A minibinder against a PaaI family thioesterase

The target, a PaaI family thioesterase from Alcaligenaceae: MTQVVAAPLTGEHFGLHIPFMEAIGLLSLTSDHQSAVTRLPWREDNTNSRGDVHGGALMSALDYTLSAAARAHIPESGMATIEMSTQFLNPARGDIDFTATCLQIIDEIAYCTAEARDAKQRLVATASASFKVVRKRDRNTRV

The 68-residue starting binder: SEEEEDERIVRSQVRQLQRLIRFAKRKGLSKAEIRAIARNYFRQVKKLFKTPDAIREYARRARALLSA

Predicted structure:
């Protein structure tokens, strides 16, 4: 039996170290071919003037979670965001869960969709994105 | 209401699908490839709706986008 522990360490993101995800406190919960799931615990530093989770923090968590869904299919590759579109549907209060799915990978582009929900399962936001698949060799040469 | 929320979600998801289709066309994907992406997108989006009427309305608008 493999260890099943919620990803309690910020900055540990499905095998990557991502300082910005650590900075907002994003937790990487699961990732497989079906979906990637993350959680953004509420913190004052991520809030807007009303104490709701800032749209920027939501978009950052969505971008990462969308890319993680794609990376689950090609784990040795990185994912570079080409385009992301977010619809904000309801105020983001408290802890927010993100679920993303990779729809298709064609011609080195991953197409993904995601949703964000609060603790009461209310839909807070949806997003779609496309990512350029960045192969291991390309990633090494771009450093 | 449920109906009002579903109507907002239909509009938002049709807009997102339209952007996805436009992007895929710009990248040179075939009609078959675009339809595959749209089918996978529909599978995820229908989970967002609370009423069968909203699912049907989304599907109607999505078909129109794919025919254009």
């Amino acid at each position: 039996m493999t260890q099943v522990v919620a990803a309690p360490l910020t900055g540990e993101h499905f095998g990557l170290h991502i300082p910005f995800m650590e900075a907002i406190g994003l937790l990487s919960l699961t990732s497989d071919h079906q979906s990637a799931v993350t959680r953004l615990p509420w913190r004052e530093d991520n809030t807007n003037s009303r104490g709701d989770v800032h749209g920027g923090a939501l978009m950052s968590a969505l971008d990462y979670t969308l890319s993680a869904a794609a990376r689950a299919h090609i784990p040795e590759s990185g994912m570079a965001t080409i385009e992301m579109s977010t619809q904000f549907l309801n105020p983001a209060r408290g802890d927010i869960d993100f679920t993303a799915t990779c729809l298709q990978i064609i011609d080195e582009i991953a197409y993904c969709t995601a949703e964000a929900r609060d603790a009461k399962q209310r839909l807070v936001a949806t997003a779609s994105a496309s990512f350029k698949v960045v192969r291991k060799r390309d990633r090494n040469t771009r450093v | 209401s449920e109906e009002e929320e579903d109507e907002r979600i239909v509009r938002s998801q049709v807009r997102q699908l339209q952007r996805l289709i436009r992007f895929a066309k710009r990248k040179g994907l075939s009609k078959a490839e675009i339809r595959a992406i749209a089918r996978n997108y529909f599978r995820q989006v229908k989970k967002l709706f609370k009423t069968p009427d909203a699912i049907r309305e989304y599907a109607r608008r999505a078909r129109a986008l794919l025919s254009a």

The site is a face of the target's β-sheet and its adjoining loops. The binder's first helix crosses target Ser85, Gln87 and Thr126, its second lies over Leu103 and Thr113, and both reach Tyr111. Every residue named with a number above 68 is the target's, and the rest are the binder's. All structures and binding outcomes here are computed predictions, with no measurements behind them. Each trial mutates the best design so far, called the reference.

Trial 1. Judged against the reference, the Arg26 to Glu variant's predicted hold on the target is looser. Arg26, in the first helix, forms a salt bridge with target Glu83, whereas glutamate finds no lasting partner. Replacing an attractive charge with a repulsive one probably explains the loss, and Arg26 stays.

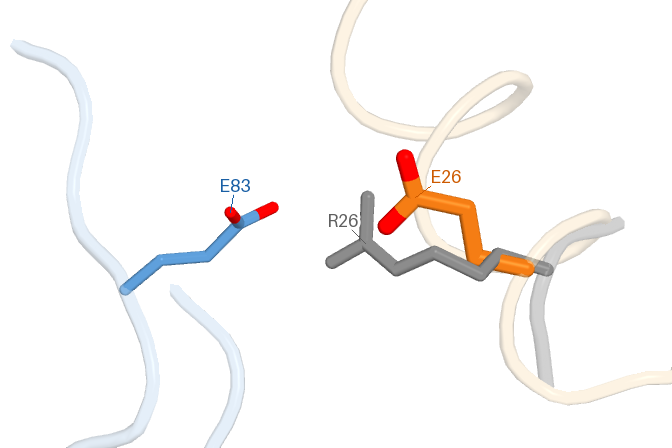
Arg26 to Glu near target Glu83, with the old side chain gray, the new one orange and target residues blue. Only one of the repeated predictions is pictured each time, with dashes for its possible hydrogen bonds; the text goes by what most predictions agree on, which may be fewer bonds.

Trial 2. The model suggests that Ser12 to Arg leaves affinity much lower than before. Ser12, in the first helix, sits against target Gln87; with arginine, the binder can no longer be placed reliably. The space probably suits only a small side chain, so we keep serine.

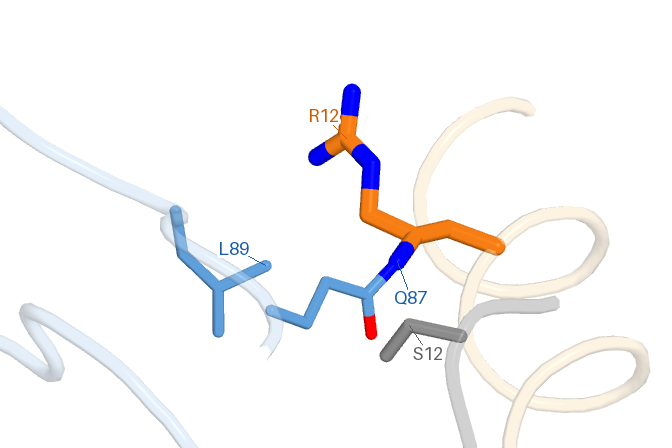
Ser12 to Arg, with target Gln87 and Leu89.

Trial 3. If Ile9 to Leu goes ahead, the reference is expected to remain by far the better binder. Ile9, early in the first helix, rests on target Leu123, and the variant has no dependable docking. Leucine is just as hydrophobic, so the branching of the side chain may matter. Ile9 stays.

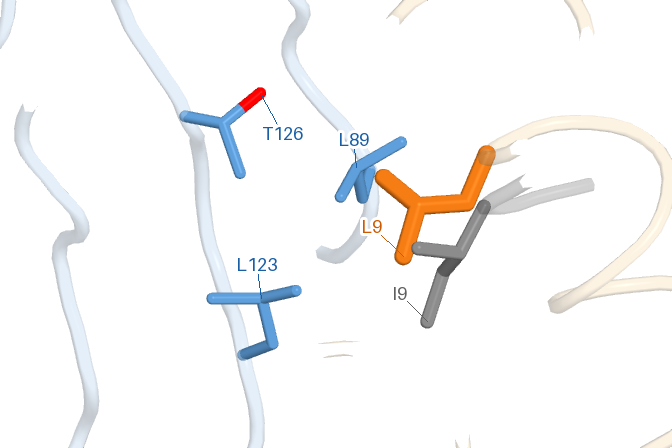
Ile9 to Leu, with target Leu89, Leu123 and Thr126.

Trial 4. With Glu5 to His, Arg8 to Val, Leu20 to Phe and Glu33 to Asp together, the predicted hold is far looser. In the reference's first helix, Glu5 grazes target Asn90, Arg8 hydrogen-bonds to the Leu89 backbone and Leu20 lies on Tyr111. Glu33, in the second, meets Ile106 near the like-charged Asp107. Valine cannot make arginine's bond and phenylalanine might crowd Tyr111, but the variant's placement is uncertain and no single mutation can be blamed. All are dropped.

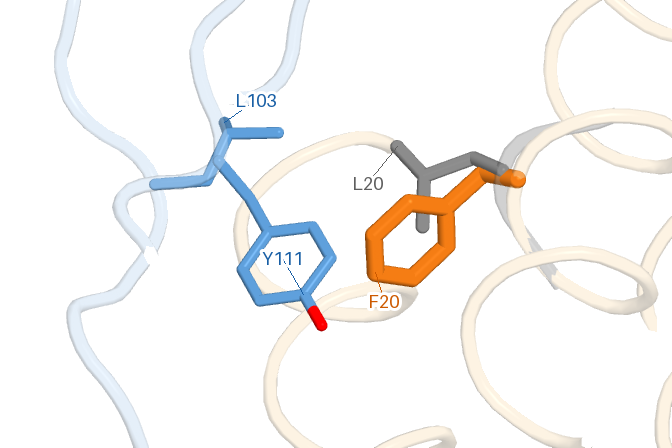
Leu20 to Phe, superposed on the reference's pose, with target Leu103 and Tyr111.

Trial 5. The model suggests that Leu48 to Phe lowers affinity sharply. Leu48, in the second helix, contacts target Glu115 and Leu123, while the variant settles into no trustworthy arrangement. A rigid ring may be too bulky here and offers the carboxylate no hydrogen bond. The reference stands.

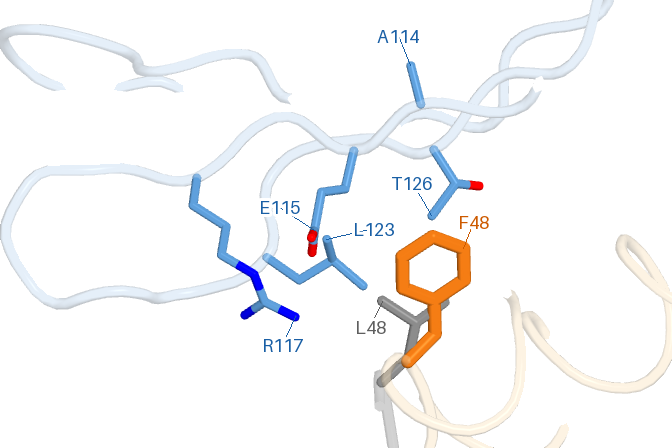
Leu48 to Phe, with target Glu115, Arg117 and Leu123.

Trial 6. If Asn40 to Lys goes ahead, the reference is predicted to be outperformed. Both residues, midway along the second helix, lean on target Leu103 and hydrogen-bond to its backbone and to Gln104. Nearby, binder Gln44 loses its bond to Thr101. These contacts do not explain the gain, though lysine may reach its partners more comfortably. Lys40 is carried forward.

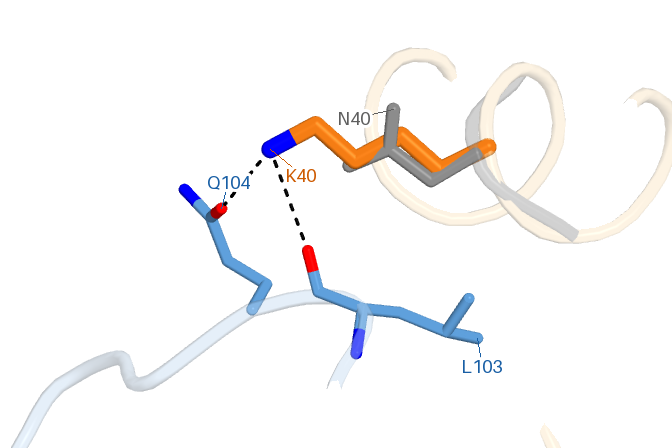
Asn40 to Lys, with target Leu103 and Gln104.

Trial 7. Against the new reference, the Gln16 to Asn variant's computed hold is far looser. Gln16, in the middle of the first helix, lies against target Gln87 and Ala127. Asparagine has the same amide on a shorter stalk and may fit this arrangement poorly, but there is no reliable model of the complex to check. Gln16 stays.

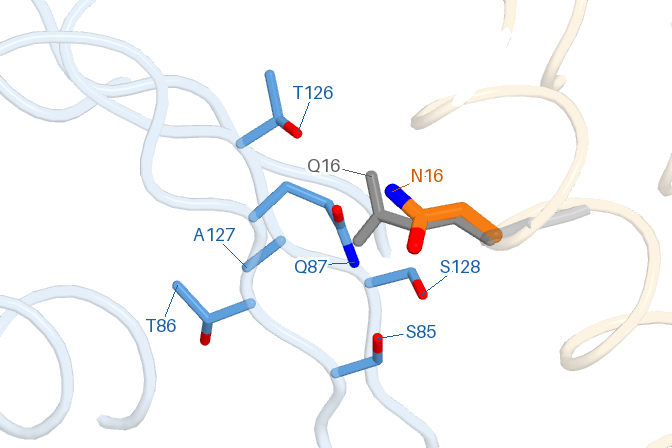
Gln16 to Asn, superposed on the reference's pose, with target Ser85, Gln87, Thr126, Ala127 and Ser128.

Trial 8. The model suggests that Lys40 to Thr leaves affinity much lower. Threonine still touches target Leu103 but loses the hydrogen bonds to its backbone and to Gln104. Asparagine and lysine both make these, so threonine's hydroxyl probably sits too close to the helix to reach. We keep Lys40.

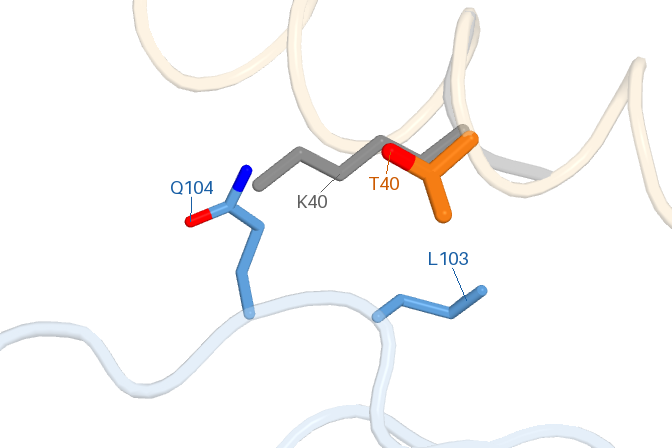
Lys40 to Thr, with target Leu103 and Gln104.

Trial 9. With Leu48 to Gln, the variant is expected to outperform the reference. Glutamine preserves leucine's contact with target Leu123 and adds a hydrogen bond to Glu115, while binder Gln44 regains its bond to Thr101. A flexible chain with a polar tip seems to suit this mixed surface better than leucine or phenylalanine. Gln48 joins the reference.

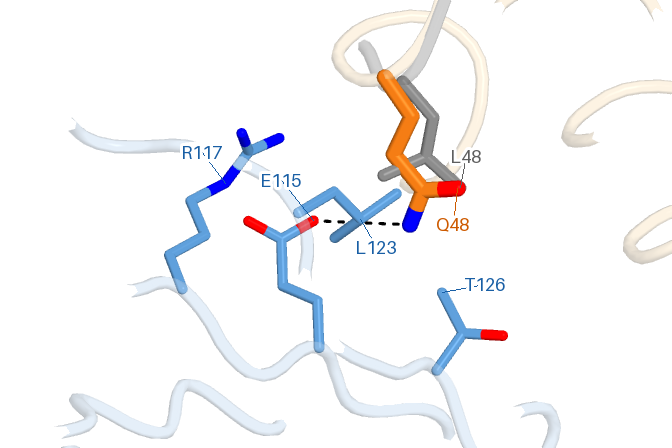
Leu48 to Gln, with target Glu115, Arg117, Leu123 and Thr126.

Trial 10. The Ala24 to Tyr variant's predicted hold is far looser than the reference's. Ala24, late in the first helix, just brushes target Tyr111, and with tyrosine the binder's position becomes uncertain. There is probably no room for a second ring, and alanine stays.

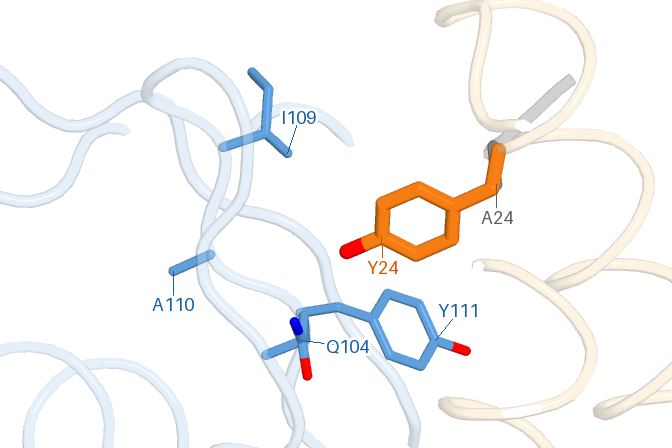
Ala24 to Tyr, with target Gln104, Ile109 and Tyr111.

Trial 11. The model suggests that Arg19 to Lys leaves affinity about where it was. Either long, basic side chain hydrogen-bonds from the first helix to target Ser85, which plausibly explains the tie. Elsewhere, binder Arg8 gains a bond to Asn90 but approaches the like-charged Arg122. Arg19 is retained.

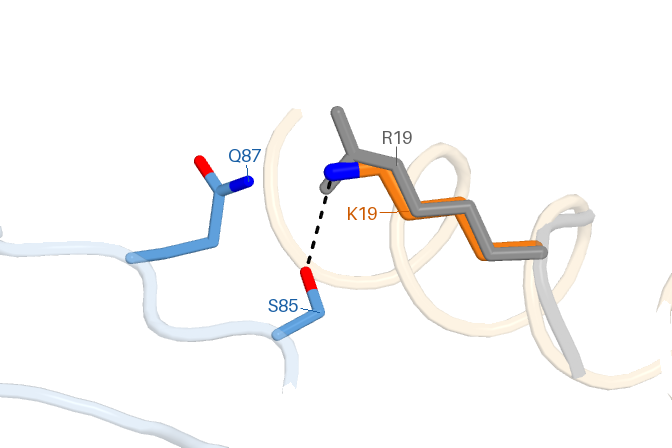
Arg19 to Lys, with target Ser85 and Gln87.

Trial 12. If Lys47 to Ile goes ahead, the reference is predicted to remain much the better binder. Lys47, in the second helix, only skims target Arg117, yet the variant cannot be docked with any certainty. So marginal a contact does not explain the result. Lys47 stays.

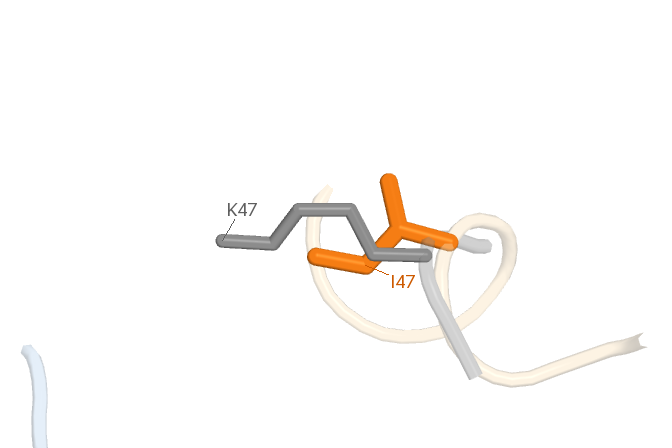
Close-up of Lys47 to Ile, with no target residue near enough to be drawn.

Trial 13. Judged against the reference, the Gln44 to Val variant's modelled hold is firmer. Valine gives up the hydrogen bond to target Thr101 but still packs from the second helix against Thr101 and Thr113, whose methyl groups may favor a compact nonpolar partner. The wider interface shifts too: binder Ser12 bonds to Thr126 in place of Gln13, Gln16 bonds to Ser85, and Ile37 reaches Leu103, while Lys40 loses its bond to that residue's backbone. Val44 is adopted.

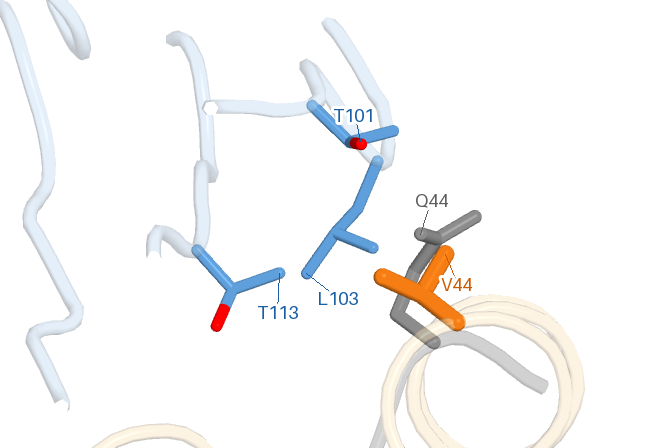
Gln44 to Val, with target Thr101, Leu103 and Thr113.

Trial 14. The model suggests that Gln16 to Asn, made on this reference, leaves affinity higher than before. Here Gln16 hydrogen-bonds to the backbones of target Ser85 and Thr126 and the side chains of Ser85 and Ser128. Asparagine bonds to the Ser85 and Thr126 hydroxyls, keeps the packing against Ser85 and Ala127, and engages Ser128 through its own backbone. Binder Lys40 also recovers its bond to the Leu103 backbone. Since trial 7 the binder has acquired Gln48 and Val44, which may have reseated it so that the shorter amide fits. Asn16 is carried forward.

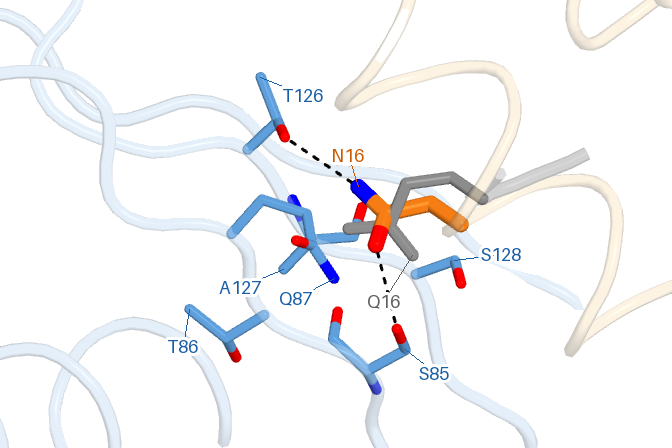
Gln16 to Asn, with target Ser85, Gln87, Thr126, Ala127 and Ser128.

Trial 15. With Tyr41 to Phe, the reference is expected to remain the better binder. The ring, on the second helix, still covers target Leu103 and Thr113, but the hydrogen bond to Thr113 and the contact with Ser128 disappear. Binder Asn16 and Leu20 pick up contact with Ser128, apparently without making up for the missing hydroxyl. Tyr41 stays.

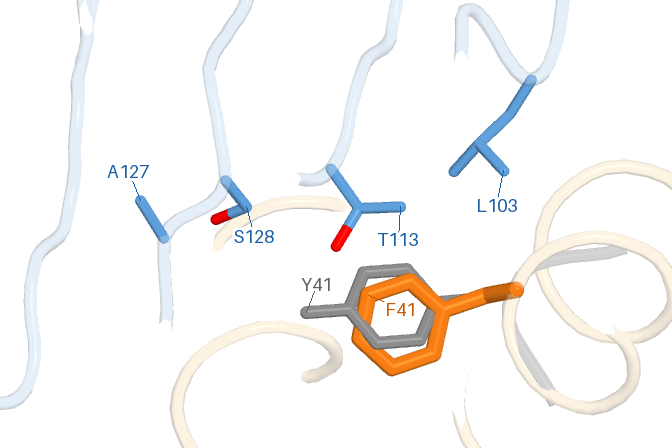
Tyr41 to Phe, with target Leu103, Thr113, Ala127 and Ser128.

Trial 16. The Ser12 to Leu variant's computed hold is far looser. Leucine touches target Gln87 and Leu89 as serine does, but cannot hydrogen-bond to Thr126. Although binder Gln13 and Asn16 gain hydrogen bonds, Ile9 comes off Leu123, Gln13 loses its packing against Thr126, and Arg15 leaves Gln87. Bulk here probably props the helix away from the sheet, consistent with the arginine result. We keep serine.

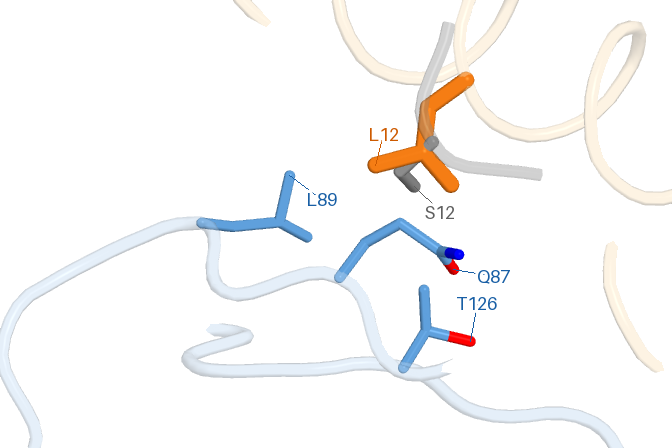
Ser12 to Leu, with target Gln87, Leu89 and Thr126.

Trial 17. The model suggests that Ser12 to Ala, Phe23 to Thr, Lys27 to Ala and Ala68 to Gln together raise affinity. Ala12 keeps the contact with target Gln87 but gives up Leu89 and the bond to Thr126. Further along the first helix, Thr23 abandons phenylalanine's contacts with Ile82 and Ile109, stays against Tyr111 and Ser130, and adds a hydrogen bond to Ser130. Ala27 only grazes Ile109, where lysine packed, and Tyr111; the terminal residue 68 stays clear of the target either way. Binder Arg19 now meets Glu83 as Arg26 loses its salt bridge, Asn16 gains a bond to the Thr126 backbone, and Tyr41 loses its bond to Thr113. Smaller side chains may let the helix settle closer, but no one mutation can be credited. All are kept.

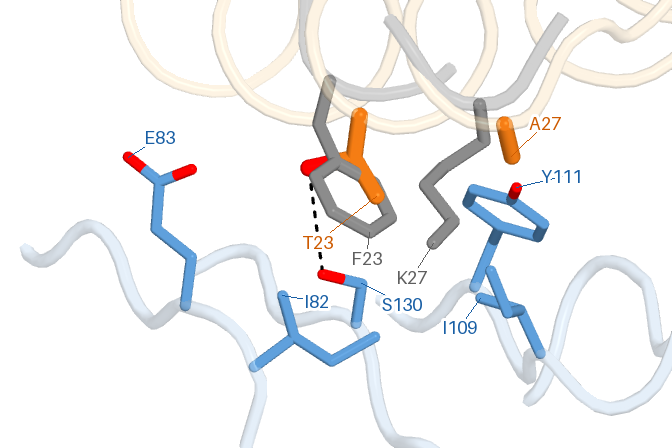
Phe23 to Thr and Lys27 to Ala, with target Ile82, Glu83, Ile109, Tyr111 and Ser130.

This last variant is the best overall, with a confidently modelled interface and predicted binding far stronger than the starting design's.

Its sequence: SEEEEDERIVRAQVRNLQRLIRTAKRAGLSKAEIRAIARKYFRVVKKQFKTPDAIREYARRARALLSQ

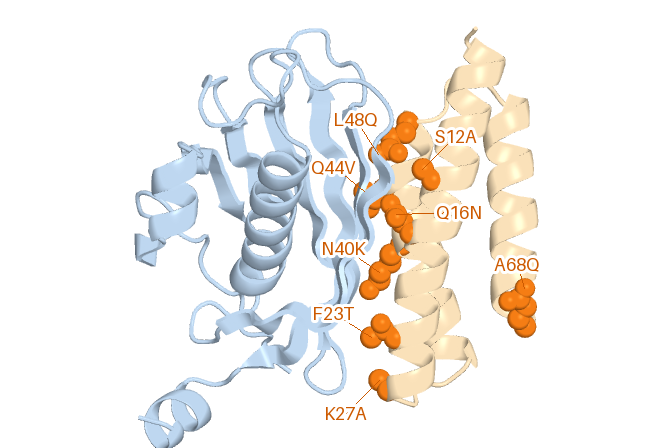
The final complex, with the target pale blue, the binder pale orange and side chains that differ from the start as orange spheres.

The predictions favor a first helix that fits closely against the sheet. That means isoleucine at binder position 9 against target Leu123, small residues at 12 and 24, and an amide at 16 among Ser85, Thr126 and Ser128, with the preferred length depending on the rest of the binder. Arg8 bonds to the Leu89 backbone, Leu20 covers Tyr111 and Thr23 bonds to Ser130, though none was tested alone. A long basic residue serves at 19, where the final arginine pairs with Glu83.

On the second helix, they favor lysine at 40 reaching the Leu103 backbone and Gln104, compact valine at 44 over Thr101 and Thr113, and glutamine at 48 between Glu115 and Leu123. Tyrosine is preferred to phenylalanine at 41, although its hydrogen bond is absent from the final model. The changes predicted to be worth avoiding are bulk at 12 or 24, an aromatic ring at 48, an acid at 26 facing Glu83, leucine at 9, threonine at 40 and, for reasons the contacts leave unclear, isoleucine at 47.